# Shaping a minibinder for an IrrE-like protein

The target is an IrrE N-terminal-like domain-containing protein from Commensalibacter communis: MYSDRSITDNEHSVVFINKNLYGNAEDIVTALAHELGHIFHPTKSRRDVFNGEAYATINNIKIINEINKTGCYKIGVTAGKKTAVLYSQAYDKMLKTGNILQALKTIGHVYKCYETTNMGISYAEYYHADTSDCKK

The starting design is a minibinder of 77 residues: MKVDLELKIERTDDGKSIRLINLDTGESVEFKISLENAKEDFLEAAEEILEAVETDPKFSNADKSIYEALVLVKKAL

The site on the target includes a strand running from H12 to I17, neighbouring loops, and helices bearing hydrophobic residues such as V29, L32, L36, I39, F40 and I67. All structures and binding outcomes here are computed; none comes from an experiment.

Each mutant is built from, and compared with, the best design so far, called the incumbent. The first incumbent is the starting design, which has no reliable placement on the target.

## 1. F42->M and A76->L

Q: Binder F42 lies in the first helix and A76 in the second, neither with contacts that can be trusted yet. What do F42->M and A76->L do together?

A: Predicted affinity is lower, so the starting design stays. The mutant also lacks a dependable pose, leaving no contacts to explain the result.

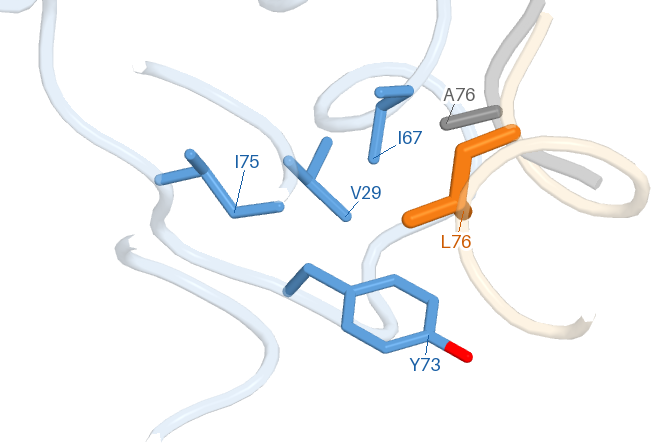
A76->L, with the old binder laid onto the new pose, shows the old side chain in gray, the new in orange, and target V29, I67, Y73 and I75 in blue. Throughout, dashed lines are the polar contacts of just the one model drawn; the description keeps to bonds found in a majority of the models.

## 2. A38->P and V53->I

Q: Binder A38 and V53, both in the first helix, have no established partners either. What follows from A38->P and V53->I?

A: The modelled interface improves, and both replacements enter the incumbent. The binder now has a credible pose, with P38 grazing target I39 and F40 and I53 making no lasting contact. Proline may stiffen the start of the helix, or isoleucine may help the fold, but their effects cannot be separated.

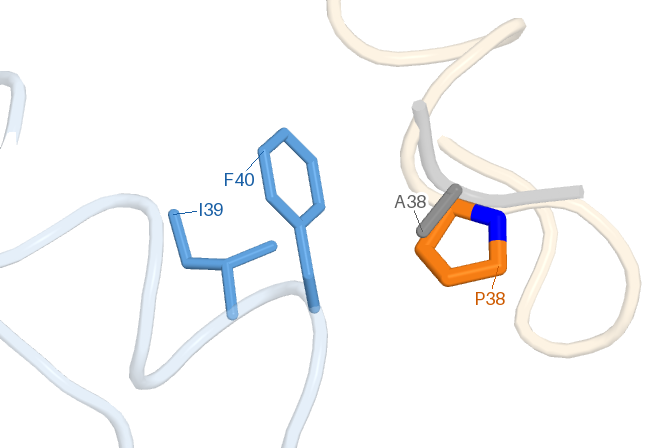
A38->P is shown beside target I39 and F40.

## 3. A69->L

Q: In the binder's second helix, A69 rests against target I28 and V29. How does A69->L fare?

A: Predicted affinity is far lower, and alanine stays. The mutant can no longer be placed with confidence. The helix probably lies too close to the target here to accommodate leucine, however hydrophobic the surroundings.

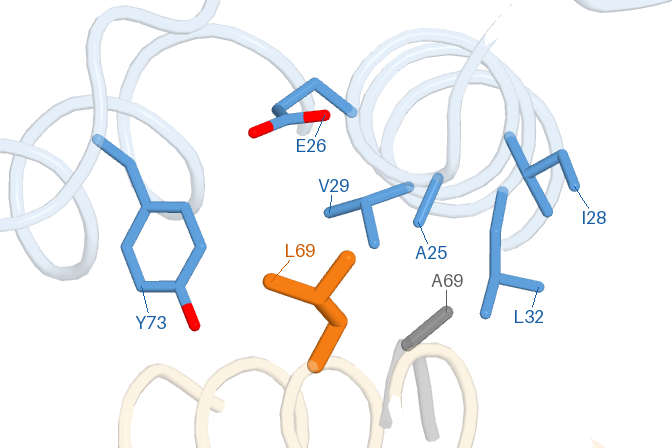
A69->L appears among target residues including A25, I28, V29 and L32.

## 4. I66->E

Q: Binder I66, in the same helix, leans on target Y22. What happens with I66->E?

A: The modelled interface deteriorates, so isoleucine is kept. The pose again becomes uncertain, perhaps because a charged glutamate is costly to shield from water where a hydrocarbon side chain sits comfortably.

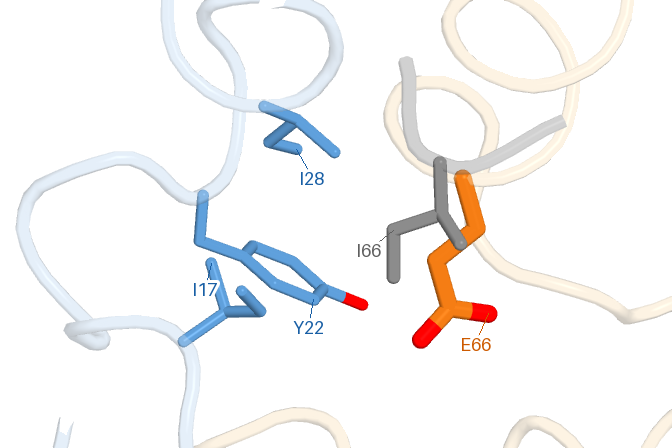
I66->E is drawn with target I17, Y22 and I28.

## 5. K2->L

Q: Binder K2 sits in a loop at the start of the chain, with no consistent target contact. What does K2->L do?

A: Predicted affinity is much higher, making this mutant the incumbent. L2 has no regular partner either, but the pose shifts. Binder R11 gains a hydrogen bond to the backbone of target F40, while binder I18 and L35 meet target I39 and F40, respectively. Binder K39, S65 and A69 lose their respective contacts with target F40, A25 and V29. The benefit seems indirect, possibly arising from how the binder folds.

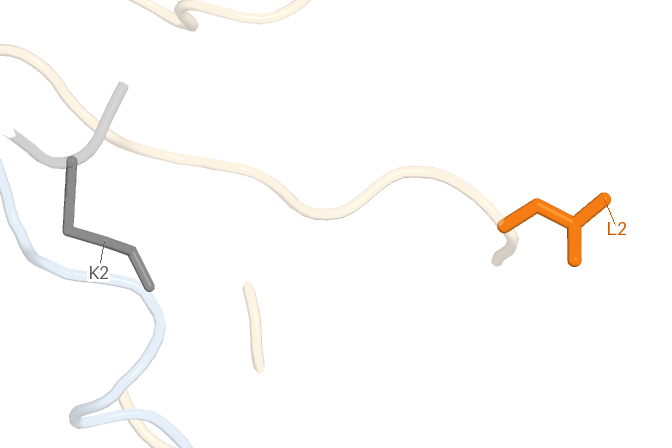
K2->L is shown with the old binder laid onto the new pose and no target residue near enough to draw.

## 6. K16->Y

Q: On the binder's second strand, K16 has no stable partner on the target. How does K16->Y turn out?

A: The modelled interface improves, and Y16 is carried forward. It lies against target I7 and I39, where a broad aromatic ring plausibly covers hydrophobic surface better than a flexible, charged lysine.

The pose moves again. Binder E6 touches and hydrogen bonds to target N18, and binder I9 reaches target I7. Meanwhile binder D4 leaves target K19, and binder R11 loses its packing and hydrogen bond with target I39.

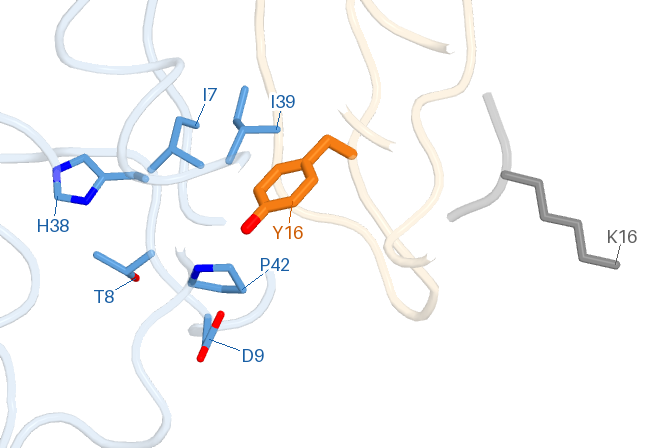
K16->Y, with the old binder overlaid on the new pose, is seen near target I7, H38, I39 and P42.

## 7. K8->A

Q: Binder K8, on the first strand, lies across target V14 and F16. What comes of shortening it with K8->A?

A: Predicted affinity is about the same, and the incumbent stands. Alanine keeps target F16 but loses V14, while binder L23 picks up target N18. The lysine's length and charge appear dispensable.

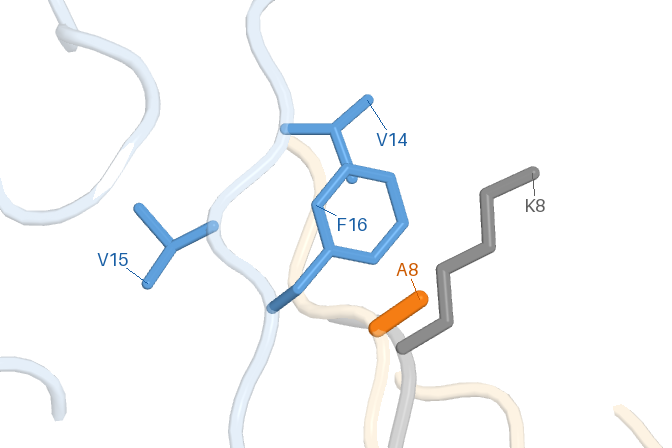
K8->A is shown with target V14, V15 and F16.

## 8. L77->I

Q: The binder's terminal residue, L77, contacts target F40 and I63. What is the effect of L77->I?

A: The modelled interface holds level, so leucine remains. Isoleucine retains only target F40, and binder I9 and Y16 come away from target I7. These lost contacts seem to count for little.

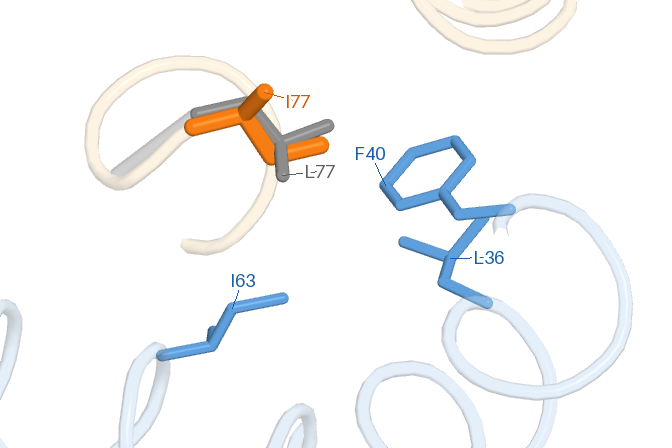
L77->I appears beside target L36, F40 and I63.

## 9. L77->Q

Q: What about a polar replacement, L77->Q, for the same leucine against target F40 and I63?

A: Predicted affinity hardly moves, and the replacement is not kept. Glutamine only brushes target L36, F40 and I63, while binder I9, Y16 and L35 gain target I39, H38 and P42, respectively. Those gains may compensate, or the chain end may simply be permissive.

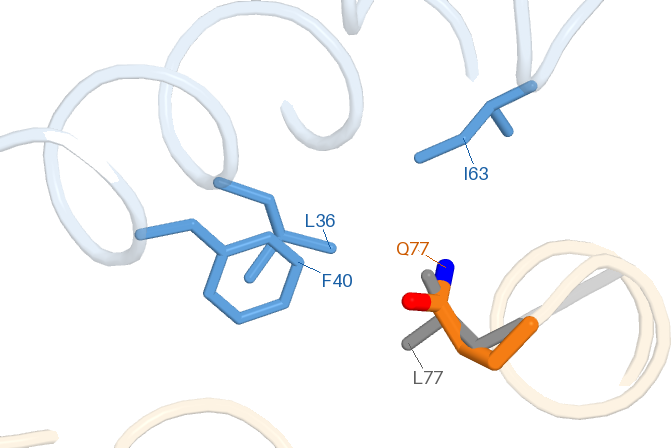
L77->Q is drawn with target L36, F40 and I63.

## 10. V73->T

Q: Binder V73, in the second helix, nestles against target V29 and L32. What does V73->T change?

A: The modelled interface neither improves nor deteriorates, and valine stays. Threonine holds target L32 but loses V29. Its branched, valine-like shape probably lets it fit despite the hydroxyl group.

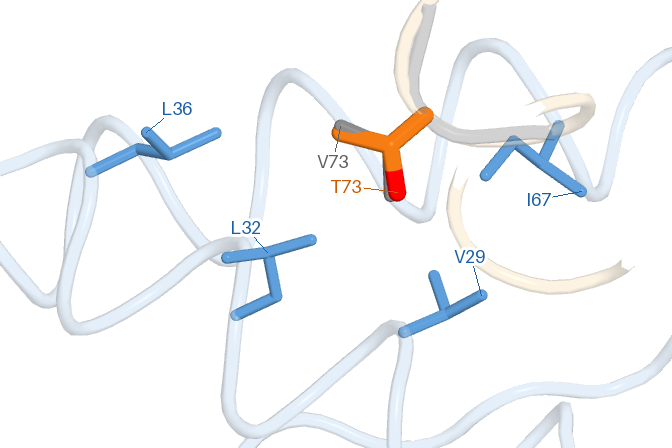
V73->T is seen among target V29, L32, L36 and I67.

## 11. K8->V and D13->H

Q: Binder K8 touches target V14 and F16, while binder D13, in a loop, sits near the similarly charged target E11. How do K8->V and D13->H fare?

A: Predicted affinity is essentially unchanged, and neither is adopted. Valine keeps target F16, histidine skims target E11, and binder I9 and L23 gain target I39 and N18. Removing the like-charge pairing brings no evident benefit in this combination, perhaps because water already screens it.

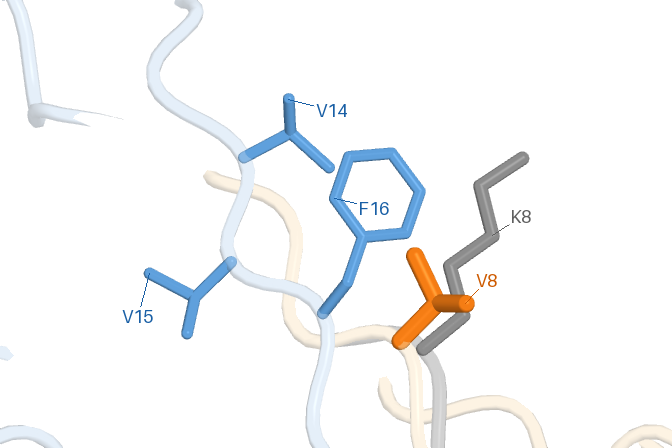
K8->V appears alongside target V14, V15 and F16.

## 12. K8->M and I33->S

Q: Binder K8 lies on target V14 and F16, and binder I33, on the third strand, just reaches target I39. What results from K8->M with I33->S?

A: The modelled interface is comparable, leaving the incumbent in place. Methionine preserves lysine's contacts, suggesting they need no charge, while serine has no lasting partner. Binder L23 and A76 gain target N18 and I63, possibly offsetting the packing that binder Y16 and D63 lose with target I7 and K19.

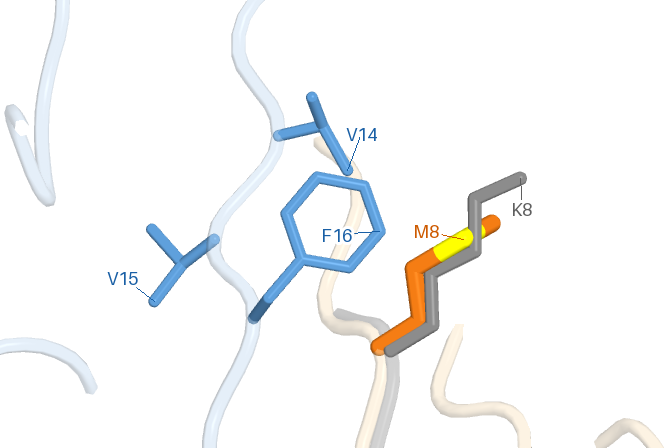
K8->M is shown next to target V14, V15 and F16.

## 13. K39->E and E68->A

Q: On the binder's helices, K39 meets target F40 and E68 meets target A25. What do K39->E and E68->A do?

A: There is little change in predicted affinity, and both are set aside. Glutamate still lies on target F40, probably using its carbon stem as lysine does, while alanine scarcely reaches target A25. Binder D4 adds a hydrogen bond to target N20, and binder I9 and Y16 gain target I39 and H38.

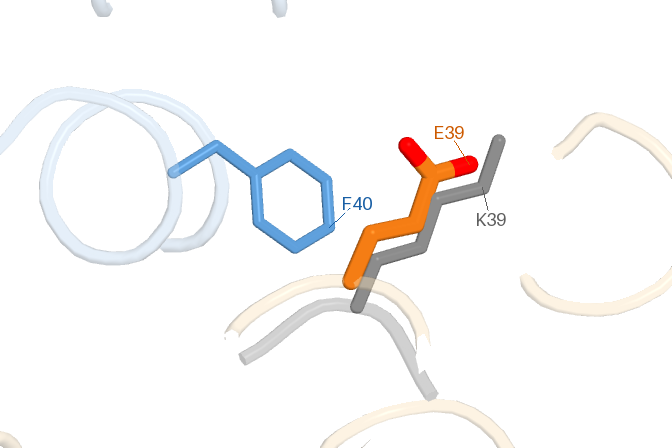
K39->E is drawn beside target F40.

## 14. D4->R and F42->V

Q: Binder loop residue D4 grazes target N20, and binder F42 presses on target L36. What follows from D4->R and F42->V?

A: The modelled interface is on a par with the incumbent's, so neither is retained. Arginine's contact with target N20 is just as faint, while valine touches target L36 and F40. Binder Y16 and L35 gain target H38 and P42, as binder I9 and Y16 lose target I7. An aromatic ring seems optional at binder position 42.

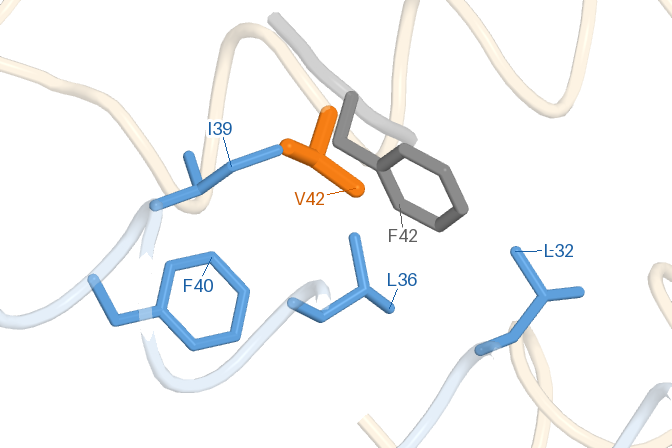
F42->V appears with target L32, L36, I39 and F40.

## 15. L72->I

Q: Binder L72 reaches from the second helix to target V29, I67 and Y73. What happens with its isomer, L72->I?

A: Predicted affinity is lower, and leucine keeps its place. Isoleucine holds target V29 and Y73 but misses I67, probably because branching nearer the backbone alters its reach. Binder I9 and Y16 also lose target I7, but that happens without penalty in mutants 8 and 14, making the local fit the likelier cause.

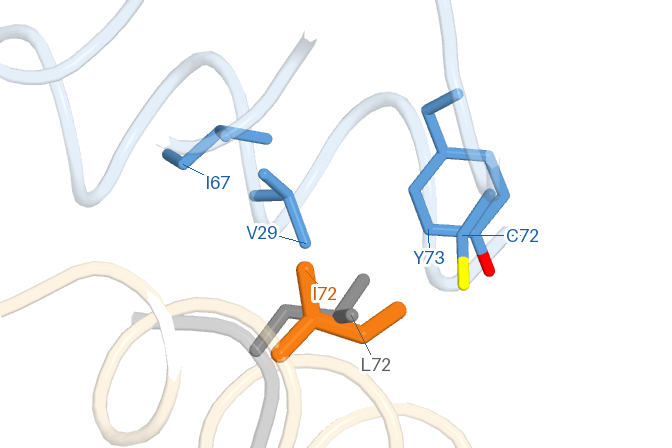
L72->I is seen among target V29, I67, C72 and Y73.

## 16. Y16->L and A76->R

Q: Binder Y16 covers target I7 and I39, and binder A76 sits against target E66 and I67. How do Y16->L and A76->R turn out?

A: The modelled interface deteriorates sharply, and both are discarded. Leucine keeps only target I39, while arginine touches target I63, E66 and I67. Binder S65 gains target A25, but binder I9 and L77 lose target I7 and I63. Arginine may crowd the helix out of position, though losing the tyrosine could also contribute.

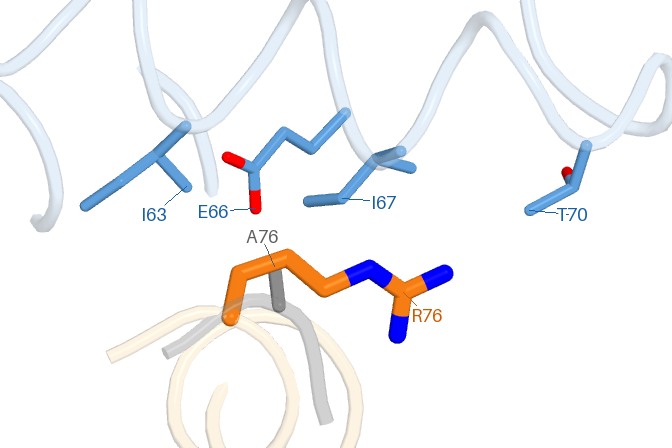
A76->R is shown with target I63, E66, I67 and T70.

## 17. P38->R and A76->L

Q: Binder P38 rests on target F40, and binder A76 on target E66 and I67. What comes of P38->R with A76->L?

A: Predicted affinity is much lower, so the incumbent stays. Arginine hydrogen bonds to the backbone of target I39 and F40 and lies against both and P42. Leucine adds target I63 to alanine's partners, and binder D4, L23 and S65 also gain contacts.

However, binder L72 and L77 lose target I67 and I63. Bulk at position 76 may displace these neighbours, or the first helix may need proline's rigidity. Either way, new contacts do not guarantee a better prediction.

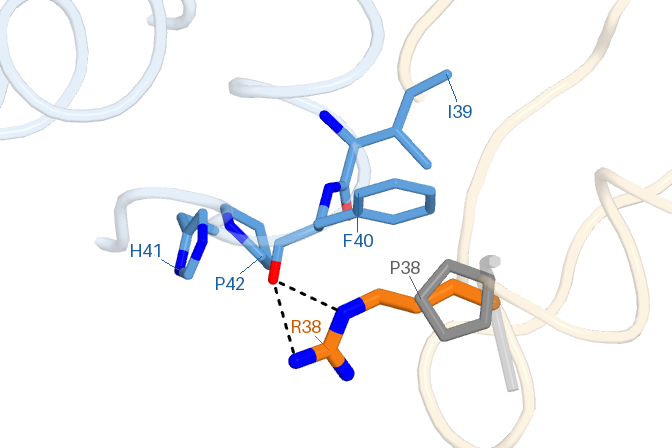
P38->R appears beside target I39, F40, H41 and P42.

## 18. R11->E

Q: On the first strand, binder R11 touches target D9 and E11 and shares a backbone hydrogen bond with target S13. What does the charge reversal R11->E do?

A: Predicted affinity stays roughly level, and arginine remains. Glutamate keeps the backbone pairing, contacts target H12 and S13, adds a hydrogen bond to the S13 backbone and forms a salt bridge with target K44. Binder D63 loses its salt bridge to target K19, and binder I9 and Y16 leave target I7. The trades may cancel, or the backbone pairing may matter more than charge.

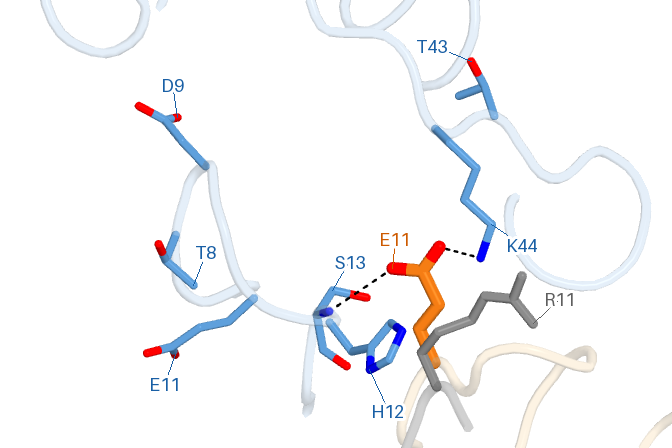
R11->E is drawn with target residues including D9, E11, H12, S13 and K44.

## 19. I66->L

Q: In the current pose, binder I66 only skims target I17, N18 and I28. How does I66->L fare?

A: The modelled interface is much the same, and isoleucine is retained. Leucine lightly touches target I17 and I28, while binder I9 loses target I7. Alongside the glutamate result, this suggests a preference for hydrophobic character, although that mutant starts from an earlier pose.

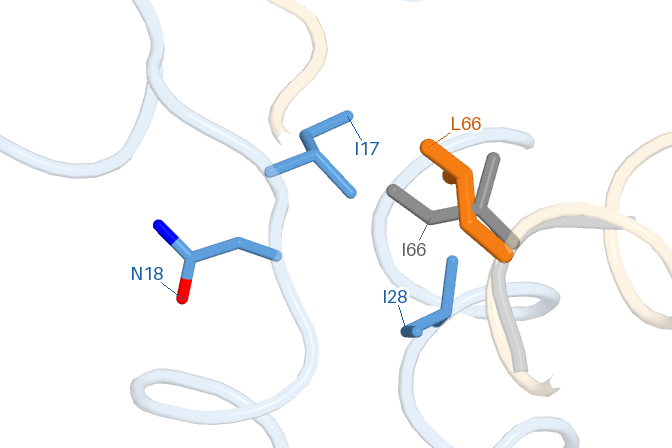
I66->L is shown near target I17, N18 and I28.

## What this target wants from a binder

The best design overall is mutant 6, which carries K2->L, K16->Y, A38->P and V53->I. It has a confidently modelled interface and far higher predicted affinity than the start.

Its sequence is: MLVDLELKIERTDDGYSIRLINLDTGESVEFKISLENPKEDFLEAAEEILEAIETDPKFSNADKSIYEALVLVKKAL

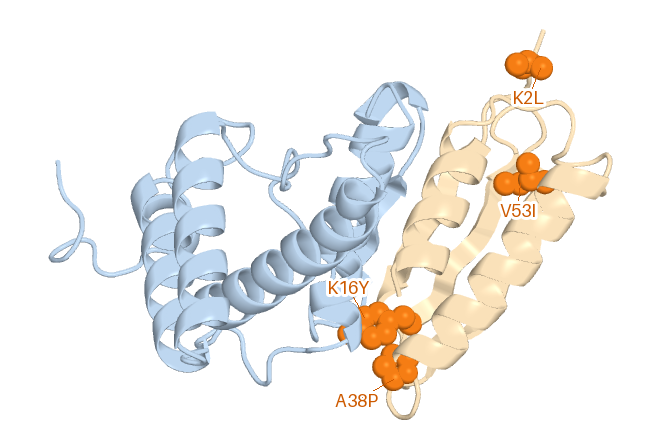
The whole final complex shows the target in pale blue and the binder in pale orange, with side chains that differ from the start as orange spheres.

The predictions favor a binder that pairs a strand with the target's strand and covers the hydrophobic helices beside it. Binder L7, I9 and R11 form backbone hydrogen bonds with target I17, V15 and S13, while the side chains at binder positions 8 and 11 can vary.

On the binder's second helix, they favor a close fit: alanine at 69 against target A25, I28 and V29, and leucine at 72 reaching target I67. Alanine also looks preferable at 76, although larger residues there only appear alongside other replacements. Position 73 accepts valine or threonine, 66 accepts isoleucine or leucine, and 77 tolerates even glutamine.

Near target I39 and F40, the favored design has tyrosine at binder position 16 and proline at 38, though the proline's contribution is never isolated. Leucine at binder position 2 is strongly favored over lysine despite having no regular target contact.

The predictions argue against bulk at binder position 69 and probably 76, branching close to the backbone at 72, and a negative charge at 66.